# Designing a nanobody against a RelE family toxin

The target is a RelE family toxin from Desulfuromonadia, possibly a single domain of it.

Target sequence: MFELIVRPEAESELADAFDWYEDRVSGLGSDFLLNVDAAFHSILRNPRQFPVVHNNLRRTLIRRFPYQIFFLLEETRVVVLAVFHAKRNPRRWMKRGG

Starting nanobody, numbered sequentially along the chain: QVQLQESGGGLVQAGGSLRLSCAVSGIDFSMAIMYWYRQAPGKQRELVAIILRAGGTAYADSAKGRFTISRDNTKNTVYLQMDNLKPEDTAVYYCNALIRGERYWGQGTQVTVSS

Predicted structure:
């Protein structure tokens, strides 16, 4: 069983995305977080199912929303490095992961 | 029928601590994503903290490093430990549950931080 660690940068990105969606439609930010939670659950159940995109950095999509989760798999931990909108420049998160 | 009841608010001096609790009934608490929000007079309600079913947490910038959200599924309760309180933290604090696409709100508990 893996421990889930969400890095400060990814926490901020989650909060920012929540605020953005909630400002548009009441309840939409909550829907976003529900889908983030489902993605985290899926990662914890089988983190190796998700493709490595840069060395040890793995990626998954968030259902219904144009966001991606980037994470590292460690021996006992999953470390979420970034939660990015799919249209953002990928070089920002690639530097975090190495 | 779903009920969320906050408690633990009150008056505290700056630098002090409070622990808020939110007892939840009428739903399967273990399936809920739990939130703390707050609303100061004349301001919009704002997110403070989230705790996901998988155990992940997220915090607003204003809460990072000072507040800790936690949950106890055996007591159907979510907590907000608030340390190093500032006058800017004065607000009504609400818990919120999201389960199966439905959102449920508590009645709120007042936190007042005096300088």
């Amino acid at each position: 069983m893996f421990e889930l660690i969400v890095r400060p940068e990814a926490e901020s990105e989650l909060a920012d995305a929540f605020d953005w969606y909630e400002d548009r439609v009441s309840g939409l930010g909550s829907d976003f977080l529900l889908n983030v939670d489902a993605a985290f659950h899926s990662i914890l159940r089988n983190p190796r199912q998700f493709p490595v995109v840069h060395n040890n950095l793995r990626r998954t999509l968030i259902r219904r929303f144009p966001y991606q989760i980037f994470f590292l798999l460690e021996e006992t931990r999953v470390v979420v490095l970034a939660v990015f909108h799919a249209k953002r420049n990928p070089r920002r998160w690639m530097k975090r992961g190495g | 029928q779903v009920q969320l009841q906050e408690s633990g608010g009150g008056l505290v001096q700056a630098g002090g601590s409070l622990r808020l609790s939110c007892a939840v009934s009428g739903i399967d608490f273990s399936m809920a994503i739990m939130y703390w929000y707050r609303q100061a007079p004349g301001k919009q309600r704002e997110l403070v903290a989230i705790i996901l079913r998988a155990g992940g947490t997220a915090y607003a910038d204003s809460a990072k490093g000072r507040f800790t959200i936690s949950r106890d599924n055996t007591k159907n309760t979510v907590y907000l430990q608030m340390d190093n309180l500032k006058p800017e933290d004065t607000a009504v604090y609400y818990c919120n549950a999201l389960i199966r696409g439905e959102r449920y709100w508590g009645q709120g508990t007042q936190v007042t931080v005096s300088s």

None of these binders has been made or assayed, so every structure and every effect on binding is a prediction.

## The binder's CDR loops

The first mutant is A54->L, in CDR2. The model cannot place the starting nanobody reliably on the target, so A54 has no known partner. The mutant is less likely to bind, by the model. Its placement is just as uncertain, which leaves no contacts to explain the result.

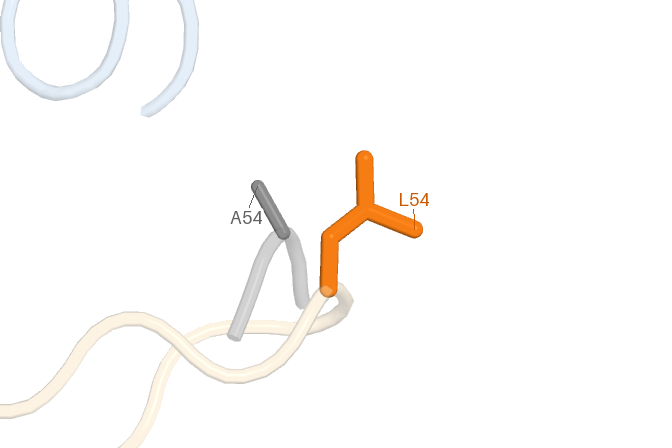
A54->L, with the old binder laid onto the new pose and no target residue near enough to draw; close-ups show old side chains in gray, new ones in orange and target residues in blue. The close-ups each come from a single predicted structure, whose polar contacts are dashed; the text follows the consensus of the predictions, so the two can differ.

Next come I50->Y and Y59->L in CDR2, together with L98->F in CDR3, again at positions with no known partners. Predicted affinity falls. No dependable pose emerges, and the cost cannot be divided among the three mutations.

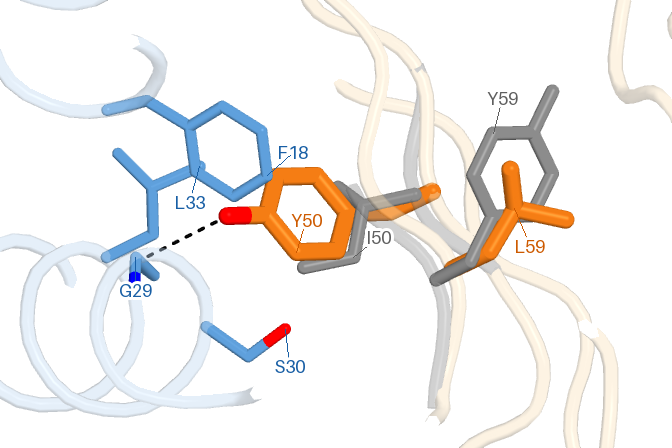
I50->Y and Y59->L near target F18, G29, S30 and L33, with the old binder laid onto the new pose.

In CDR1, I33->Y exchanges a branched aliphatic side chain, whose contacts are unknown, for an aromatic one. This is a predicted loss. The complex remains too ill-defined to say why.

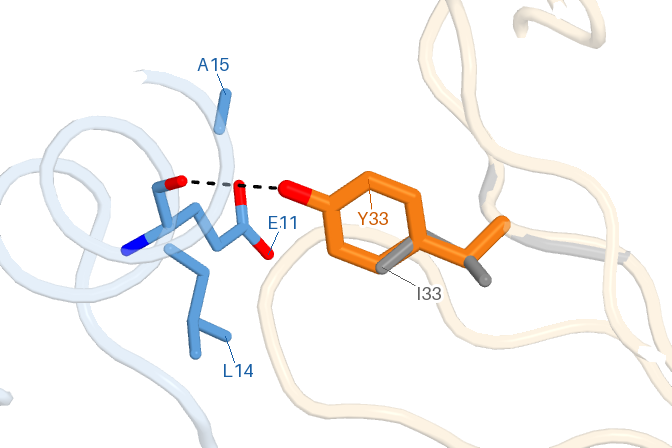
I33->Y near target E11, L14 and A15, with the old binder laid onto the new pose.

A54->I puts a beta-branched side chain in place of the same unplaced alanine. By the model, this mutant is less likely to bind, and the starting design remains the incumbent. There is still no trustworthy pose to interpret. Neither leucine nor isoleucine at 54 helps this background on its own.

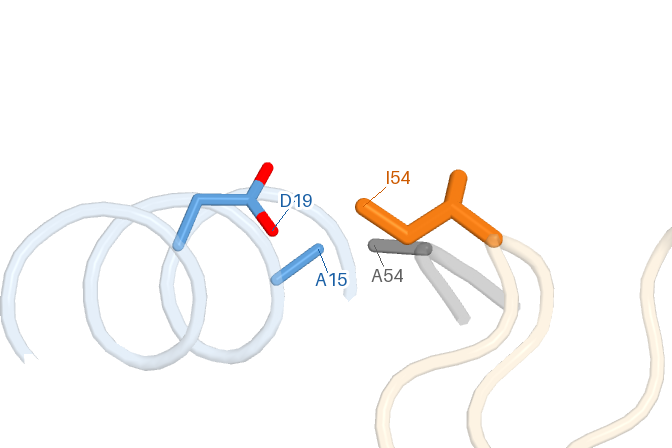
A54->I near target A15 and D19, with the old binder laid onto the new pose.

The next mutant combines A54->L and G56->V in CDR2 with R103->H in CDR3. None of the old residues has an established contact. Predicted affinity rises, and all three mutations pass into a new incumbent.

The nanobody now settles into a definite pose. Its V56 rests against target F40, its L54 grazes target L44, and its H103 has no lasting partner. Valine offers a nonpolar surface that glycine lacks and also restricts the backbone, so it may help seat CDR2 on the aromatic ring. This mutant alone cannot apportion the credit, though the earlier loss with A54->L shows that the leucine is not sufficient.

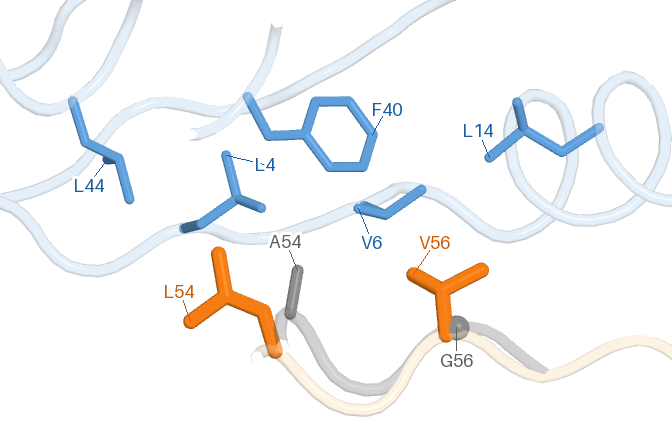
A54->L and G56->V near target L4, V6, L14, F40 and L44, with the old binder laid onto the new pose.

## The helical face from target S30 to L44

Y35->F, L52->K and L54->A are made together. In the incumbent, Y35 of CDR1 just reaches target S30, L52 of CDR2 lies against target L33 and D37, and L54 brushes target L44. The result is a large predicted loss. The model can no longer place the binder with any assurance. Removing a hydroxyl, adding a charge and trimming a hydrophobic side chain could each contribute.

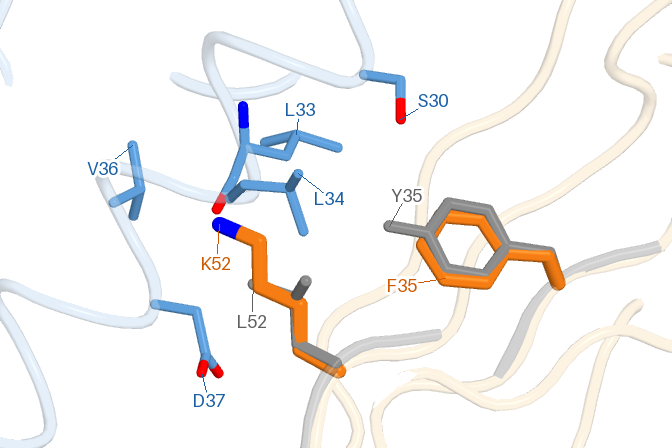
L52->K and Y35->F laid onto the incumbent's pose, near target S30, L33, L34, V36 and D37.

L52->K by itself changes only the leucine that covers target L33 and D37. Predicted affinity falls sharply, and the defined pose disappears, so this mutation is enough to cause a large loss without the other two. A lysine beside an aspartate might suggest a salt bridge, but the position also faces a leucine. The likely problem is that a charged group must shed its water to enter a largely nonpolar contact.

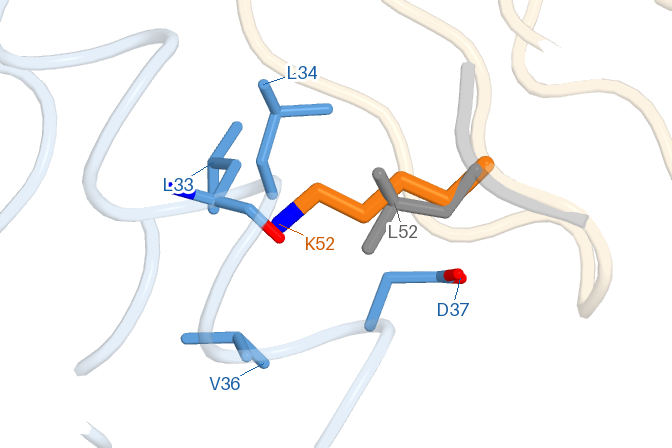
L52->K laid onto the incumbent's pose, near target L33, L34, V36 and D37.

Another mutant carries Y35->W, L52->M and Y59->F. These replace the light touch on target S30, the packing against target L33 and D37, and a CDR2 tyrosine with no regular partner. It is less likely to bind, by the model, and its pose is unresolved. All three swaps keep the general chemical class, so shape may matter here, though no single mutation can be blamed.

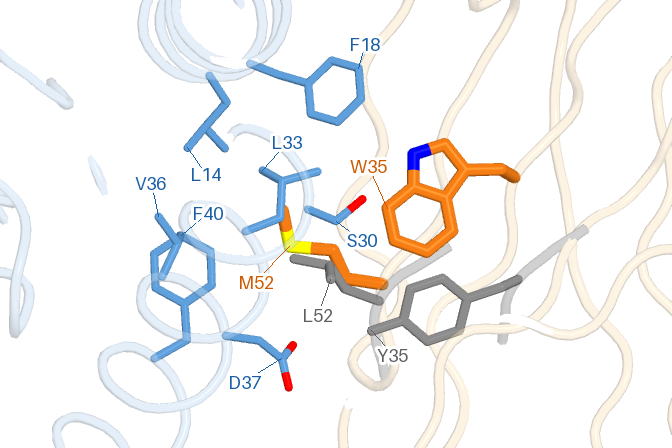
L52->M and Y35->W with target L14, F18, S30, L33, V36, D37 and F40.

R53->I replaces the CDR2 arginine that forms a salt bridge with target D37. The mutation brings a predicted loss, and no reliable pose remains. Isoleucine has no side-chain hydrogen-bond donor, so it probably leaves the target's carboxylate poorly satisfied.

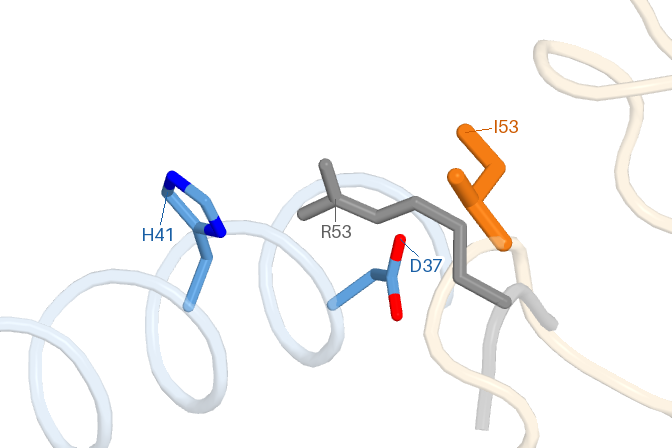
R53->I with target D37 and H41.

Y35->E puts an acid where the tyrosine skims target S30. Predicted affinity falls, and the binder's placement becomes doubtful. The old contact is too slight to explain this well. The ring may support the surrounding interface, or the charge may be unwelcome so near the target's hydrophobic residues.

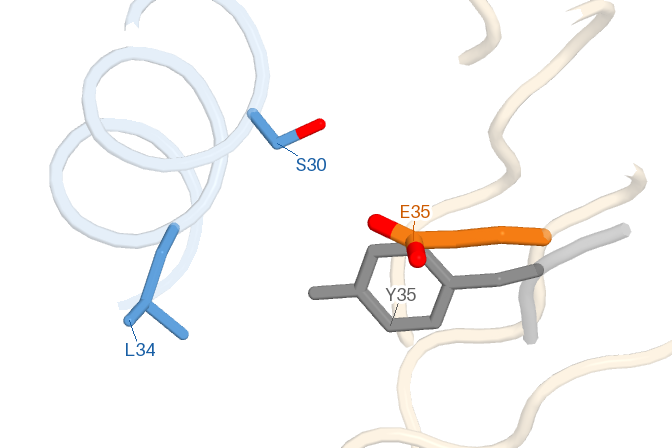
Y35->E with target S30 and L34.

I33->L, Y35->N and L98->M form the next mutant. The binder's I33 leans on target L34, Y35 has its marginal contact with target S30, and L98 touches nothing consistently. By the model, the combination is less likely to bind. It yields no dependable pose. Losing the ring at 35 is the biggest chemical change, but the two subtler swaps may share the responsibility.

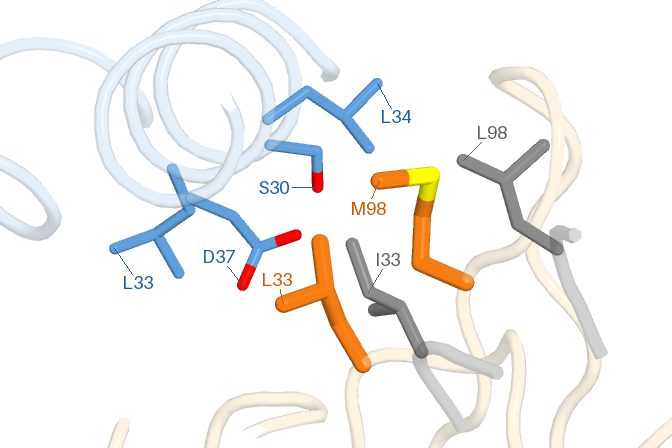
I33->L and L98->M with target S30, L33, L34 and D37.

L52->R places a guanidinium group where the leucine meets target L33 and D37. A large predicted loss follows, along with an uncertain pose. Arginine and lysine thus agree: the nearby aspartate apparently cannot compensate for putting a long, charged side chain in this space.

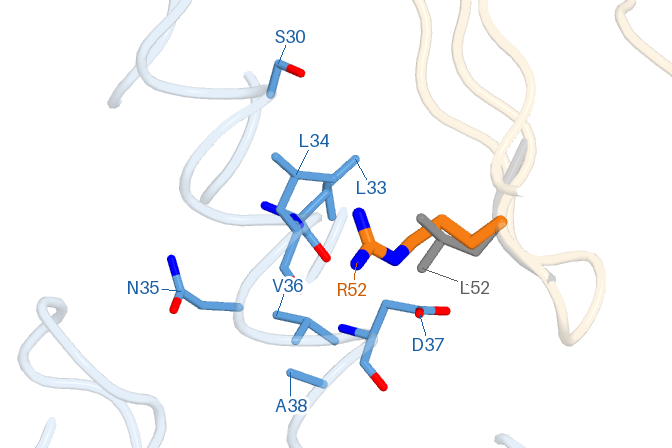
L52->R laid onto the incumbent's pose, near target S30 and L33 through A38.

V56->G removes the side chain that sits against target F40, restoring the starting residue. This mutant is far less likely to bind, by the model, and it no longer docks in a well-defined way. Because L54 and H103 are still present, the comparison isolates V56 as necessary to the incumbent's predicted affinity. Both the lost packing and the extra flexibility of glycine are plausible causes.

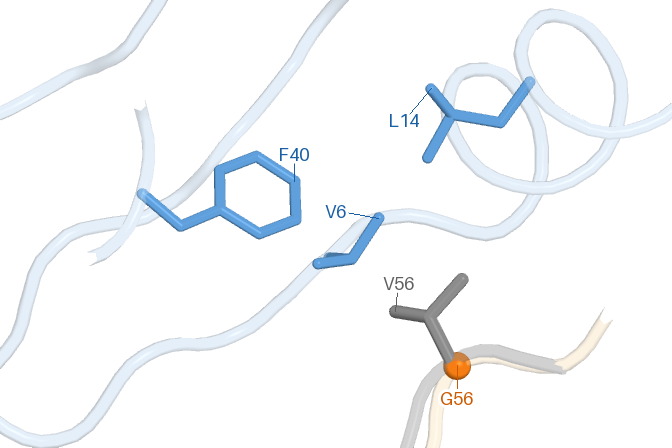
V56->G laid onto the incumbent's pose, near target V6, L14 and F40.

R53->S substitutes a short, neutral side chain for the arginine paired with target D37. Predicted affinity rises sharply, and this mutant becomes the incumbent.

The binder's S53 hydrogen-bonds to target D37 and H41, and it makes a backbone hydrogen bond to D37 as well. Elsewhere, the binder's Y35 gains a hydrogen bond to target S30, and its L54 now packs properly against target L44. A small polar residue probably lets the loop sit closer to the helix while still satisfying the aspartate. That reading also fits the loss with isoleucine, which is bulkier and has no hydroxyl. A salt bridge is not automatically the best way to meet a charged residue.

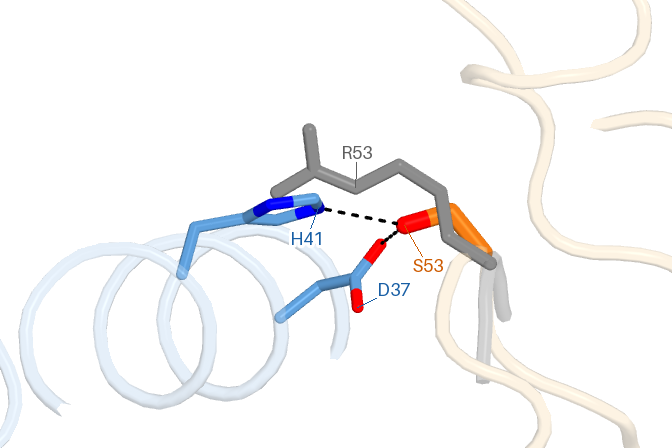
R53->S with target D37 and H41.

## The surface around target A15, F18 and L33

In the new incumbent, Y35 lies against target F18 in addition to hydrogen-bonding with target S30. The mutation Y35->R is a predicted loss.

Arginine keeps the bond to S30 but gives up the F18 contact. Three other packing contacts vanish: binder I33 with target L33, binder L52 with target F40, and binder A58 with target A15. The binder's K64 gains a salt bridge to target D19, but its D61 also comes close to that same negative charge. A hydrogen bond alone seems insufficient at 35, where tyrosine supplies both a polar tip and a flat packing surface.

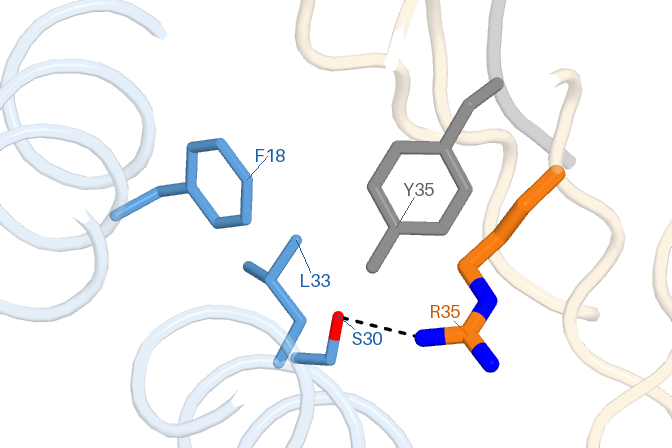
Y35->R with target F18, S30 and L33.

Y35->D, I50->E and Y59->Q are introduced together. Beforehand, Y35 engages target F18 and S30, I50 nestles against target F18 and L33, and Y59 only grazes target A15. Predicted affinity falls steeply.

The binder's D35 scarcely reaches target S30, its E50 keeps only the target L33 contact, and its Q59 has no steady partner. Binder I33 and A58 lose their packing on target L33 and A15, respectively, and binder H103 loses a hydrogen bond to target S30. Binder D61 again approaches target D19. The mutations are not separated, but two carboxylates are likely a poor cover for the hydrophobic patch formed by target F18 and L33.

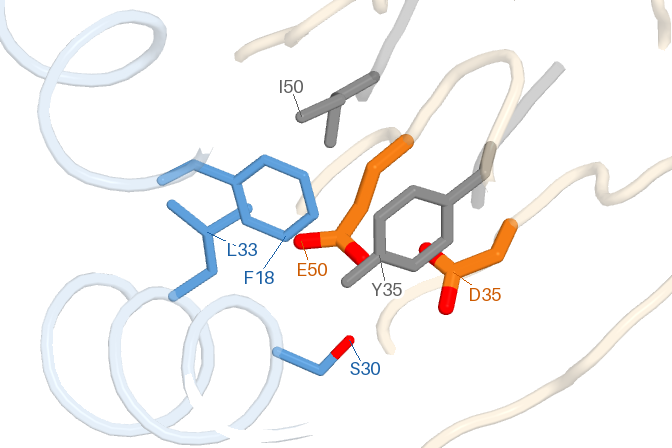
I50->E and Y35->D with target F18, S30 and L33.

Three CDR2 residues change in L52->F, S53->N and T57->I. The incumbent's L52 contacts target L33, D37 and F40, its S53 bonds to target D37 and H41, and its T57 hydrogen-bonds to target E11. By the model, this mutant is much less likely to bind.

The nanobody adopts a different pose. Its F52 retains only target F40, its N53 makes a backbone hydrogen bond to target E11, and its I57 lightly touches target F18 and L33. Larger side chains may not fit the original close approach to the helix, although the shift prevents a verdict on any one of them.

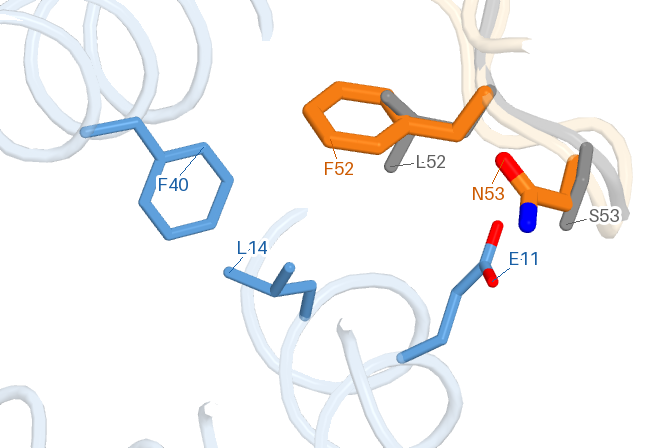
L52->F and S53->N near target E11, L14 and F40, with the old binder laid onto the new pose.

A58->L enlarges a CDR2 alanine whose methyl group rests on target A15. This is a large predicted gain, and the mutation is kept.

The binder's L58 still touches target A15 and now reaches target L14 and L33 too. It probably fills a hydrophobic space that alanine leaves partly empty. The hydrogen bond from binder H103 to target S30 disappears, so the improvement does not depend on it.

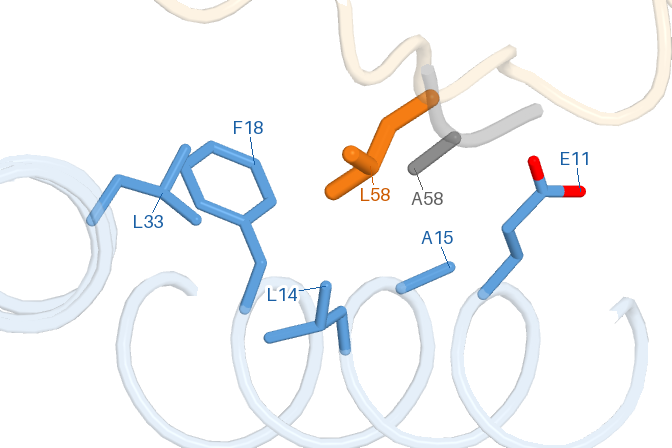
A58->L with target E11, L14, A15, F18 and L33.

## The whole interface

This last incumbent is the best design overall. It carries R53->S, A54->L, G56->V, A58->L and R103->H. It is far more likely to bind than the starting nanobody, by the model, and its interface is predicted with confidence.

Final sequence: QVQLQESGGGLVQAGGSLRLSCAVSGIDFSMAIMYWYRQAPGKQRELVAIILSLGVTLYADSAKGRFTISRDNTKNTVYLQMDNLKPEDTAVYYCNALIRGEHYWGQGTQVTVSS

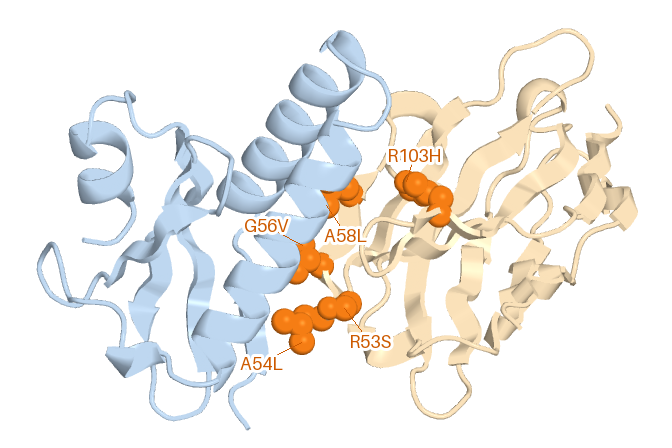
The final complex, with the target in pale blue, the binder in pale orange and side chains that differ from the start as orange spheres.

The predictions favor a binder that covers the target's hydrophobic surface with aliphatic side chains, mostly from CDR2. Valine at 56 meets target V6 and F40, and leucine at 58 meets target L14, A15 and L33; single mutations support both choices. Leucine at 52 covers target L33 and F40, and isoleucine at 50 covers target F18 and L33. Leucine at 54 lies among target L4, F40, H41 and L44, although its benefit is never shown in isolation. Around these, binder M31 packs against target H41, I33 against target L33, L34 and D37, framework L47 against target F18, and L98 against target S30 and L34.

For the polar contacts, the predictions favor neutral hydroxyl groups: a small serine at 53 for target D37 and H41, and a tyrosine at 35 for target S30. They disfavor positive charge at 52, either charge at 35, arginine or isoleucine in place of the serine at 53, and glycine at 56. An acid at 50 also looks unfavorable, though that evidence comes only from a combined mutant.